Biochemist: One arginine stands out on this target, a positive charge on a loop, with proline and phenylalanine close by. The target is a HutD family protein from Pseudomonadota, and the binder is a nanobody. Here are both chains, each numbered sequentially from its first residue.

Target: MKLLLPEMMRRMPWKNGGGVTTEIAIAPPDATLDAFDWRISTARVEAAGPFSRFAGIDRSLAVIAGGCLTLHRADGETVALAPGGAPVRFAGDMAIHATLDAPLSDFNVMTRHGAWAHQADTLAMAAGERRALPPARPGKQWMVYCVRGGLSVGVPGARAMPVPQGAALWLDAPGGGETLIAQADAAGYLVGLWPVA

Starting nanobody: QVQLQESGGGLVQPGGSLRLSCAASGRTSSTDPMSWFRQAPGKEREFVAVAYWAEGVIFYADSVQGRFTVSRDDAKNTVYLQMNSLKPEDTAVYYCAILRPGYGLYEPDYWGQGTQVTVSS

Co-folded model of the target and the binder:
């Protein structure tokens, strides 16, 4: 298990001044935005505008705090995202303009189509609640991201690894018996990442 | 190695019209999305419009929807912003930008130097 604290994460202010991206993790390490296999990030969004496009990427997006986000797609459809809602999945090269009713923070998972896949699920857990993490075959990783409150992950007979607010915990090839524990009323995301054969 | 130059700004009365031009030089792709932003005195830059040329779709900010129109002349590598029914609140420096992949959600890589639009009686 590997814990990523908020102070270890790379922050990238936007050139237009409209926000900041915090990169939780990227593969391979130090990959460029046109060459990564997968990327997990949060962003502070302060103004309406177009989304960056990522050719060949499958993307999931959720709002984690603040206002509501509306995605305006080129096909005329709109999608509303409220804080704490389920992630919305779309092709990374989709032409999208975003509007918001107040500054917000979002959560992004991106995987290179045809090489990697992901799932992203919300976590909403009451203090003391436990949830078994599903076992994964070799090559599958789980990442637990804590948005609010506090989480921990443990196995029988070992000290639990805390995942404080804003932190992420990486679980390589979990074999079963890992348990997610809410230390307080907690919210976050469980992200699965795996190569596509 | 992309340079963008806006032109066509000026002083206009409320209800008037202006057409801004954005000339691009250097390496550009005809499918790179193009955007207009503006910055009023004492405010942050705000989004005005974006054109996704490959999809044939143009998005406008709510404040300009129905009044502003984006177009281009591929032969001249020039993008236009037609501004009609101008209001005093449209007073700003207008910037064009090319959208490329970046670290942010809304991160144009290249900006022009801007052109001033003043709407006053």
């Amino acid at each position: 298990m590997k814990l990523l604290l908020p102070e270890m994460m790379r922050r990238m202010p936007w050139k237009n001044g409209g926000g900041v991206t915090t990169e939780i993790a990227i593969a391979p390490p130090d990959a460029t935005l046109d060459a990564f296999d997968w990327r997990i990030s949060t962003a502070r969004v302060e103004a309406a505008g177009p989304f960056s496009r990522f050719a060949g990427i499958d993307r999931s997006l959720a709002v984690i705090a603040g206002g509501c986000l509306t995605l305006h797609r080129a096909d005329g459809e709109t999608v509303a995202l409220a804080p704490g809602g389920a992630p919305v999945r779309f092709a990374g090269d989709m032409a999208i303009h975003a509007t918001l009713d107040a500054p917000l923070s979002d959560f992004n998972v991106m995987t290179r189509h045809g090489a990697w896949a992901h799932q992203a699920d919300t976590l909403a857990m009451a203090a003391g609640e436990r949830r078994a993490l599903p076992p994964a075959r070799p090559g599958k990783q789980w990442m637990v991201y804590c948005v609010r409150g506090g989480l921990s992950v443990g196995v029988p007979g070992a000290r639990a690894m805390p995942v404080p607010q804003g932190a992420a915990l990486w679980l390589d090839a979990p074999g079963g018996g890992e348990t997610l524990i809410a230390q307080a009323d907690a919210a976050g995301y469980l992200v699965g990442l795996w190569p596509v054969a | 190695q992309v340079q963008l130059q806006e032109s066509g700004g000026g002083l206009v009365q409320p209800g008037g019209s202006l057409r801004l031009s954005c000339a691009a030089s250097g390496r550009t792709s005809s499918t790179d999305p193009m955007s207009w932003f503006r910055q009023a005195p004492g405010k942050e830059r705000e989004f005005v419009a974006v054109a996704y040329w490959a999809e044939g779709v143009i998005f406008y900010a709510d404040s300009v929807q129905g009044r502003f129109t984006v177009s281009r002349d591929d032969a001249k590598n020039t993008v236009y912003l037609q501004m009609n029914s101008l209001k005093p609140e449209d007073t700003a420096v207008y910037y064009c930008a090319i959208l490329r992949p970046g670290y942010g959600l809304y991160e144009p890589d290249y900006w022009g130097q801007g052109t001033q639009v003043t709407v006053s009686s």

Biochemist: That arginine is the target's Arg53. What meets it at the start?

Structural biologist: The nanobody's Glu55, in CDR2, forms a salt bridge with it. CDR3 does much of the remaining work: Tyr106 and Leu105 lie against a greasy patch that includes the target's Trp14 and Phe51. All of this is modelled: the structures, and every verdict on binding, come from computed interface scores, not from experiments. I'll call the best design so far the parent.

Biochemist: Take P108Y first. What does the old residue do?

Structural biologist: Pro108, late in CDR3, sits against the target's Asn16. The change brings a large predicted loss, so the parent stays. The model gives no reliable placement for Tyr108. Perhaps a bulky ring is hard to fit where a compact proline sat.

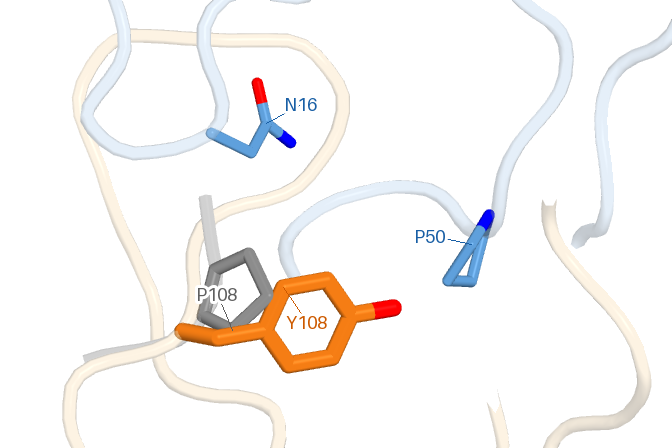
Close-up of P108Y near the target's Asn16 and Pro50, with the old side chain in gray, the new one in orange and the target's residues in blue. In every panel, a dashed line is a polar contact in that particular model; the description keeps to bonds found in a majority of the models.

Biochemist: Next door is E107V. What is at stake there?

Structural biologist: Glu107's side chain hydrogen-bonds to the backbone of the target's Lys15 and also rests against that residue. The valine variant is a poorer predicted binder, and the parent is kept. Val107 has no trustworthy pose, but its side chain can neither hydrogen-bond nor offer a negative charge to a lysine, which probably counts against it.

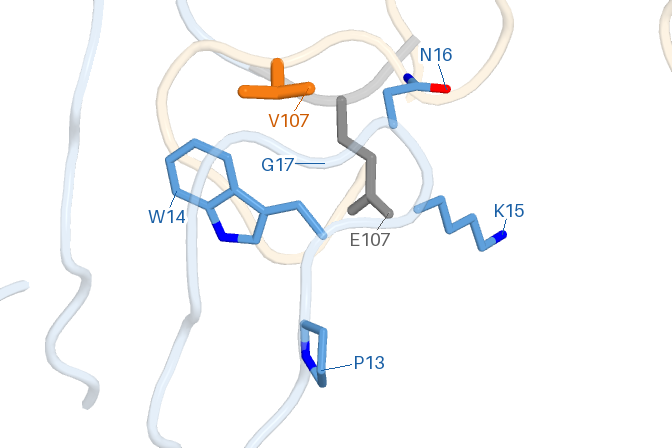
Close-up of E107V with the target's Pro13, Trp14, Lys15, Asn16 and Gly17.

Biochemist: Now two changes together, Y52F/P101M, one in CDR2 and one in CDR3.

Structural biologist: Tyr52 packs against the target's Arg53 and Ala95, and its side chain hydrogen-bonds to the backbone of Ile96. Pro101 only grazes Leu33 and Arg53. The pair is a better predicted binder and becomes the new parent. Phe52 gives up the hydrogen bond but keeps Ala95 and now lies on Ile96, while Met101 reaches the target's Asp34 and Phe54. More greasy surface at position 101 may help, but the two changes came together, so neither can claim the gain.

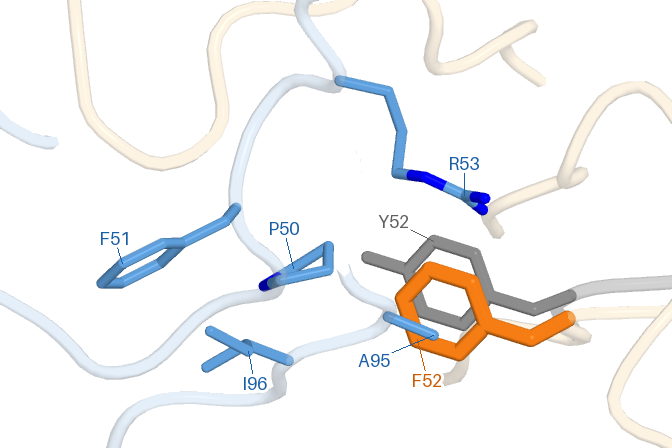
Close-up of Y52F with the target's Pro50, Phe51, Arg53, Ala95 and Ile96.

Biochemist: From that parent, L105W. What does the leucine hold?

Structural biologist: Leu105 packs on the target's Trp14, Val45 and Phe51, and its backbone pairs with that of Ser52. Tryptophan is predicted to be helpful here, and this variant is carried forward. Trp105 keeps those three packing partners, adds Gly49, Leu69 and Ala98, and hydrogen-bonds to Asp106. The whole pose shifts too: Phe52 now reaches Pro50, while the nanobody's Phe47 lets go of Gly49 and Pro50. The likely reason is that a large aromatic side chain covers more of this greasy patch and can still satisfy the aspartate.

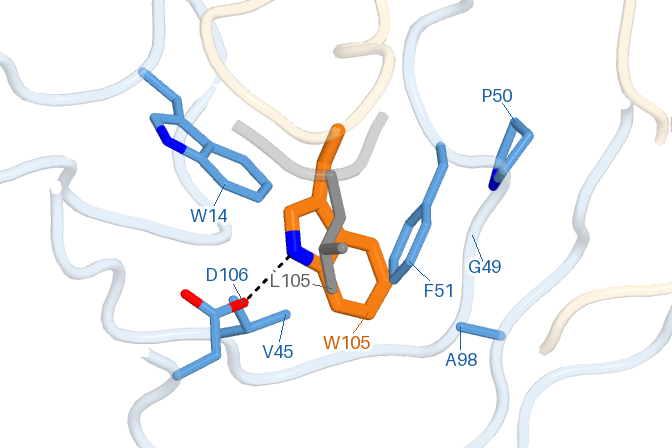
Close-up of L105W with the target's Trp14, Val45, Gly49, Pro50, Phe51, Ala98 and Asp106.

Biochemist: Back to CDR2 with F52N. What does Phe52 touch in this parent?

Structural biologist: The target's Pro50, Arg53 and Ala95. With asparagine the variant is far less likely to bind, by the model, and the parent is unchanged. Asn52 can't be placed with confidence. A small polar side chain probably makes a weak substitute for a ring against proline and alanine.

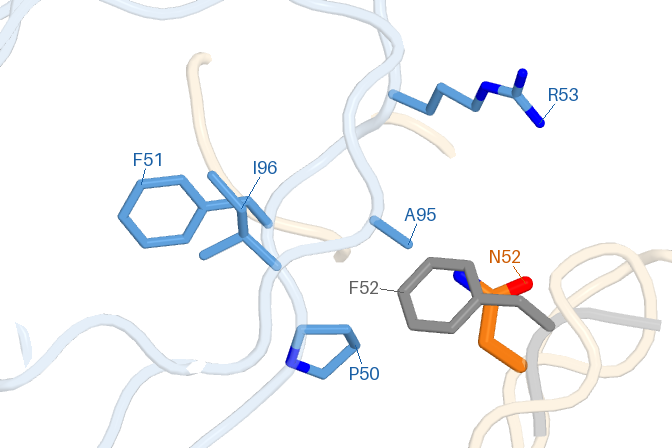
Close-up of F52N with the target's Pro50, Phe51, Arg53, Ala95 and Ile96.

Biochemist: Then G104S/W105R, which puts a positive charge near that aspartate.

Structural biologist: Gly104 works through its backbone, bonding to the target's Ser52 and Arg59. Trp105 has the broad packing just described, plus its bond to Asp106. Together the changes bring a large predicted loss, and the parent holds. Arg105 does form a salt bridge with Asp106, but it packs only on Phe51 and sits close to Arg59, another positive charge. Ser104 keeps a backbone bond to Ser52 and loses the one to Arg59, and the pose shifts again. One salt bridge apparently doesn't repay the lost aromatic packing, though the two changes can't be separated.

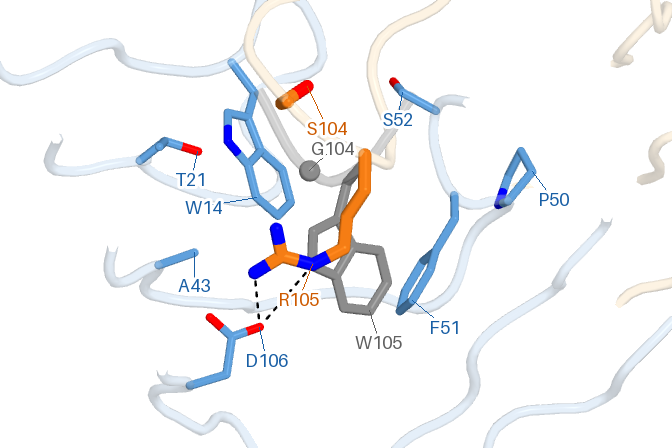
Close-up of W105R and G104S with the target's Trp14, Thr21, Ala43, Pro50, Phe51, Ser52 and Asp106.

Biochemist: And at Arg53 itself, E55D, the same charge on a shorter side chain?

Structural biologist: Glu55 both packs on Arg53 and forms a salt bridge with it. The aspartate variant shows a predicted gain and becomes the parent. Asp55 keeps the salt bridge but not the packing. The contacts show why the change is tolerated, since the negative charge remains, but not why it scores better.

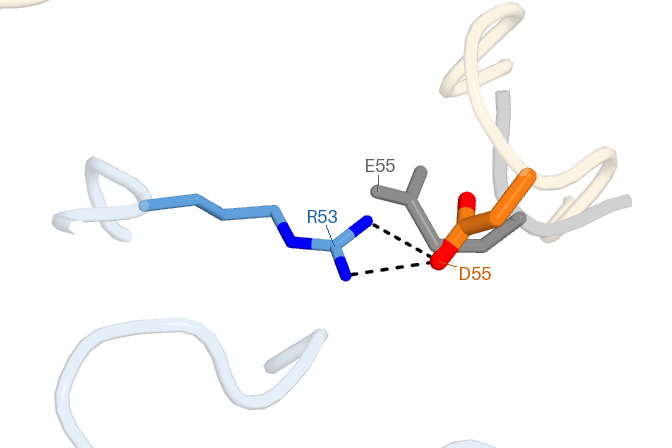
Close-up of E55D with the target's Arg53.

Biochemist: Y106V is next, in the middle of the CDR3 contact.

Structural biologist: Tyr106 packs on the target's Pro50, Phe51 and Ser52, while its backbone bonds to Pro50 and Ser52. Valine is predicted to be very harmful, so the parent remains. There is no dependable pose for Val106. It is much smaller and has no ring, so it probably covers too little of this surface.

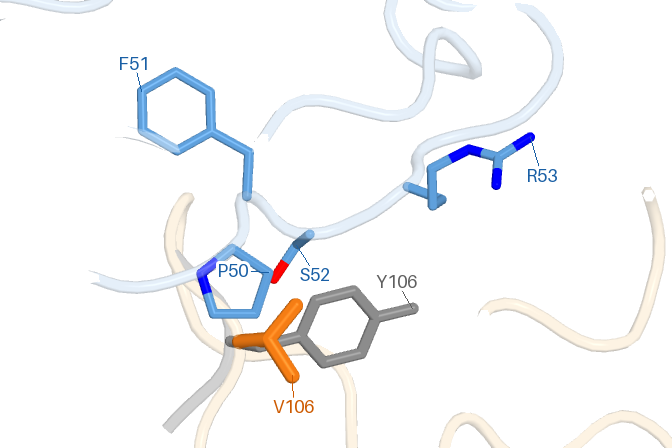
Close-up of Y106V with the target's Pro50, Phe51, Ser52 and Arg53.

Biochemist: What about W105F/Y106L, which keeps both positions greasy?

Structural biologist: Trp105 still spans Trp14 to Ala98 and bonds to Asp106, and Tyr106 has the contacts I just gave. The double variant is a poorer predicted binder and is not kept. Phe105 holds much of the packing but loses Leu69 and the bond to Asp106. Leu106 keeps its backbone bonds but drops Phe51. Phenylalanine has no polar group to offer the aspartate, which may be part of the cost, but the share of each change is unknown.

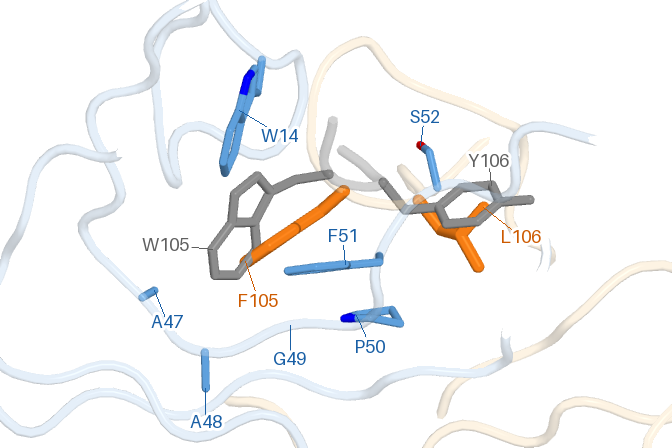
Close-up of W105F and Y106L with the target's Trp14, Ala47, Ala48, Gly49, Pro50, Phe51 and Ser52.

Biochemist: F52N comes round again, now with M101S.

Structural biologist: Phe52 touches Pro50, Arg53 and Ala95 as before, and Met101 now lies on Ser52, Arg53 and Phe54. The model predicts a large loss, and the parent stands. Neither new side chain is placed confidently. Since F52N alone fares just as badly in an earlier parent, it could account for much of this, and the serine's own effect stays hidden.

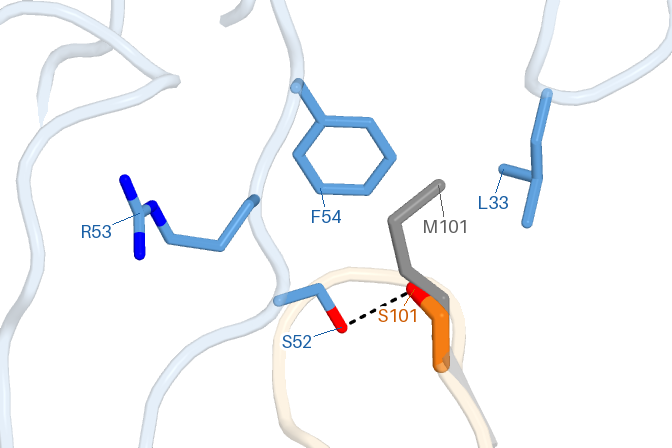
Close-up of M101S with the target's Leu33, Ser52, Arg53 and Phe54.

Biochemist: Y106F/P108S removes one hydroxyl and one proline.

Structural biologist: Tyr106 packs on Pro50, Phe51 and Ser52, and Pro108 bonds through its backbone to Asn16. This variant is less likely to bind, by the model, so we stay with the parent. Phe106 keeps every one of the tyrosine's contacts and adds Arg53, whereas Ser108 hardly meets Asn16. The visible loss is therefore at position 108, though that doesn't prove the phenylalanine harmless.

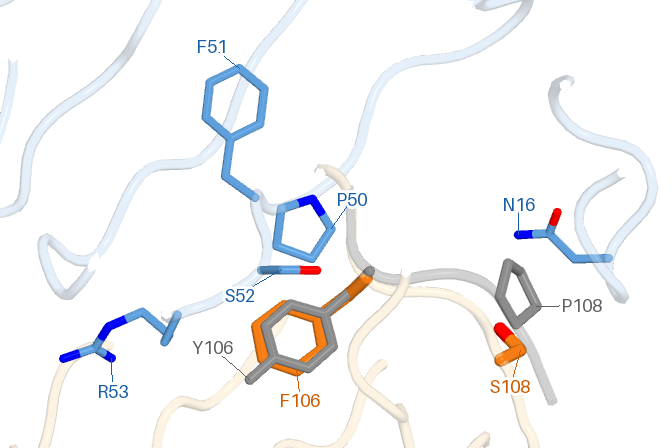
Close-up of Y106F and P108S with the target's Asn16, Pro50, Phe51, Ser52 and Arg53.

Biochemist: Consider M101Q/Y103W, both in CDR3.

Structural biologist: Met101 rests on Ser52, Arg53 and Phe54. Tyr103 packs on the target's Met12, Thr21, Leu33 and Arg39, with a backbone bond to Arg39. The outcome is a predicted loss, and the parent is retained. Gln101 gains a side-chain bond to the backbone of Arg53 but keeps only Phe54 as a packing partner. Trp103 reaches new residues, among them Ile26, Phe36 and Met110, yet loses the backbone bond to Arg39. Added bulk evidently doesn't guarantee a better score, and the contacts don't settle which change costs more.

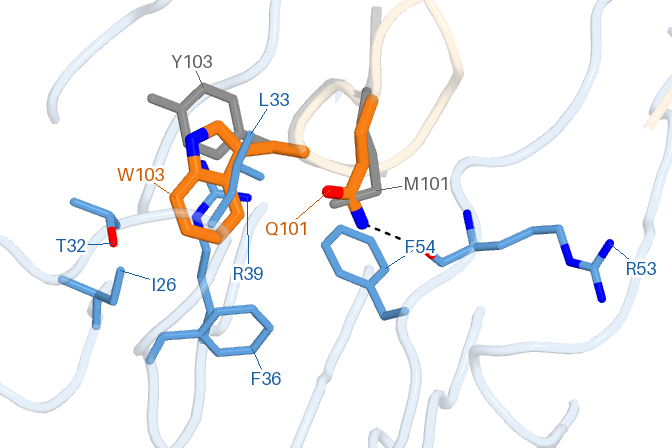
Close-up of Y103W and M101Q with the target's Ile26, Thr32, Leu33, Phe36, Arg39, Arg53 and Phe54.

Biochemist: F52Y/Y103Q restores the original tyrosine in CDR2 and puts an amide at 103.

Structural biologist: The old residues are Phe52, on Pro50, Arg53 and Ala95, and Tyr103, in the pocket around Met12 and Leu33. Here the predicted loss is large, and the parent is unchanged. Tyr52 keeps its packing and adds side-chain bonds to the backbones of Phe51 and Ile96. Gln103 gains a side-chain bond to Arg39 but no longer packs on it. Losing an aromatic ring beside Met12 and Leu33 is a plausible cause, but the pair can't be split.

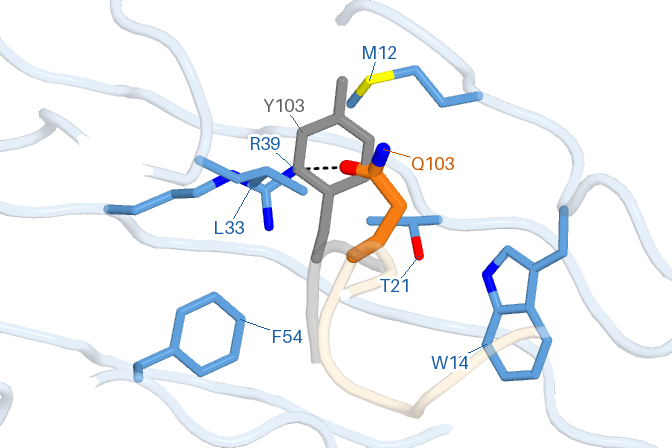
Close-up of Y103Q with the target's Met12, Trp14, Thr21, Leu33, Arg39 and Phe54.

Biochemist: L99R, at the start of CDR3?

Structural biologist: Leu99 packs on the target's Pro50. Arginine makes the variant a far poorer predicted binder, and the parent stays. Arg99 has no reliable pose. A charged side chain probably suits a proline surface less well than a greasy one.

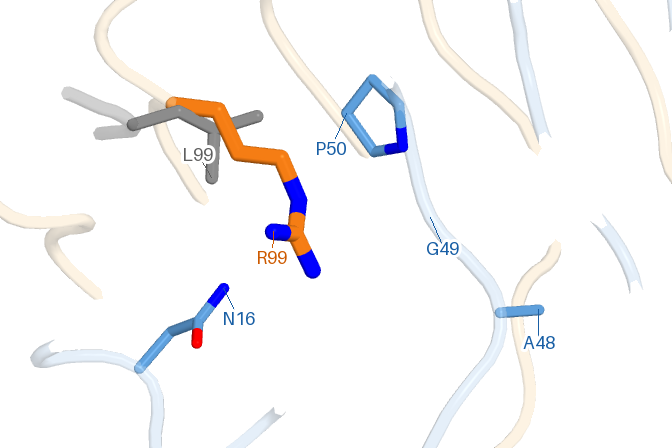
Close-up of L99R with the target's Asn16, Ala48, Gly49 and Pro50.

Biochemist: And M101F/P108W, two aromatics at once?

Structural biologist: Met101 lies on Ser52, Arg53 and Phe54, and Pro108 makes its backbone bond to Asn16. Together the changes are predicted to be strongly harmful, so the parent is kept. Neither ring is placed with confidence. The result echoes P108Y, which suggests bulk at 108 is a problem, but Phe101 is never seen alone.

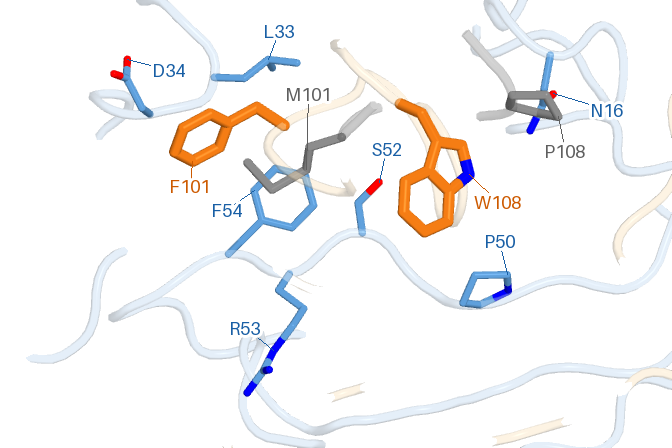
Close-up of M101F and P108W with the target's Asn16, Leu33, Asp34, Pro50, Ser52, Arg53 and Phe54.

Biochemist: So which design stands as the overall best?

Structural biologist: The parent carrying Y52F, E55D, P101M and L105W. Against the starting nanobody it shows a large predicted gain.

Final nanobody: QVQLQESGGGLVQPGGSLRLSCAASGRTSSTDPMSWFRQAPGKEREFVAVAFWADGVIFYADSVQGRFTVSRDDAKNTVYLQMNSLKPEDTAVYYCAILRMGYGWYEPDYWGQGTQVTVSS

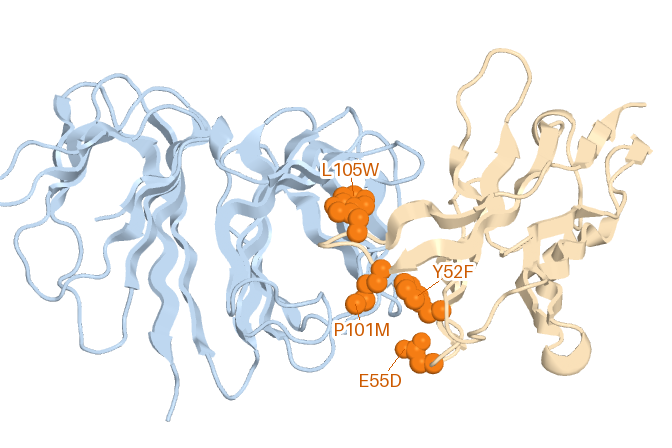
The whole final complex, with the target in pale blue, the binder in pale orange and the side chains that differ from the start as orange spheres.

Biochemist: What does this target want from a binder?

Structural biologist: The predictions favor a large aromatic at 105, where tryptophan covers the patch around Trp14 and Phe51 and also bonds to Asp106. They favor a ring at 52 over asparagine, without settling phenylalanine against tyrosine. Position 55 wants a negative charge for Arg53, with aspartate ahead of glutamate. At 106, valine is costly and tyrosine remains the safest choice; leucine and phenylalanine were tried only alongside other changes. Keep 99 greasy, since arginine does badly against Pro50. Keep proline at 108, where tyrosine alone is costly and serine and tryptophan appear only in losing pairs. Glutamate suits 107, beside Lys15, better than valine does. Methionine at 101 and tyrosine at 103 are the best supported, but more tentatively, because every change there came with another. Above all, avoid trading broad greasy contact for a single polar bond: by the model, that exchange never pays here.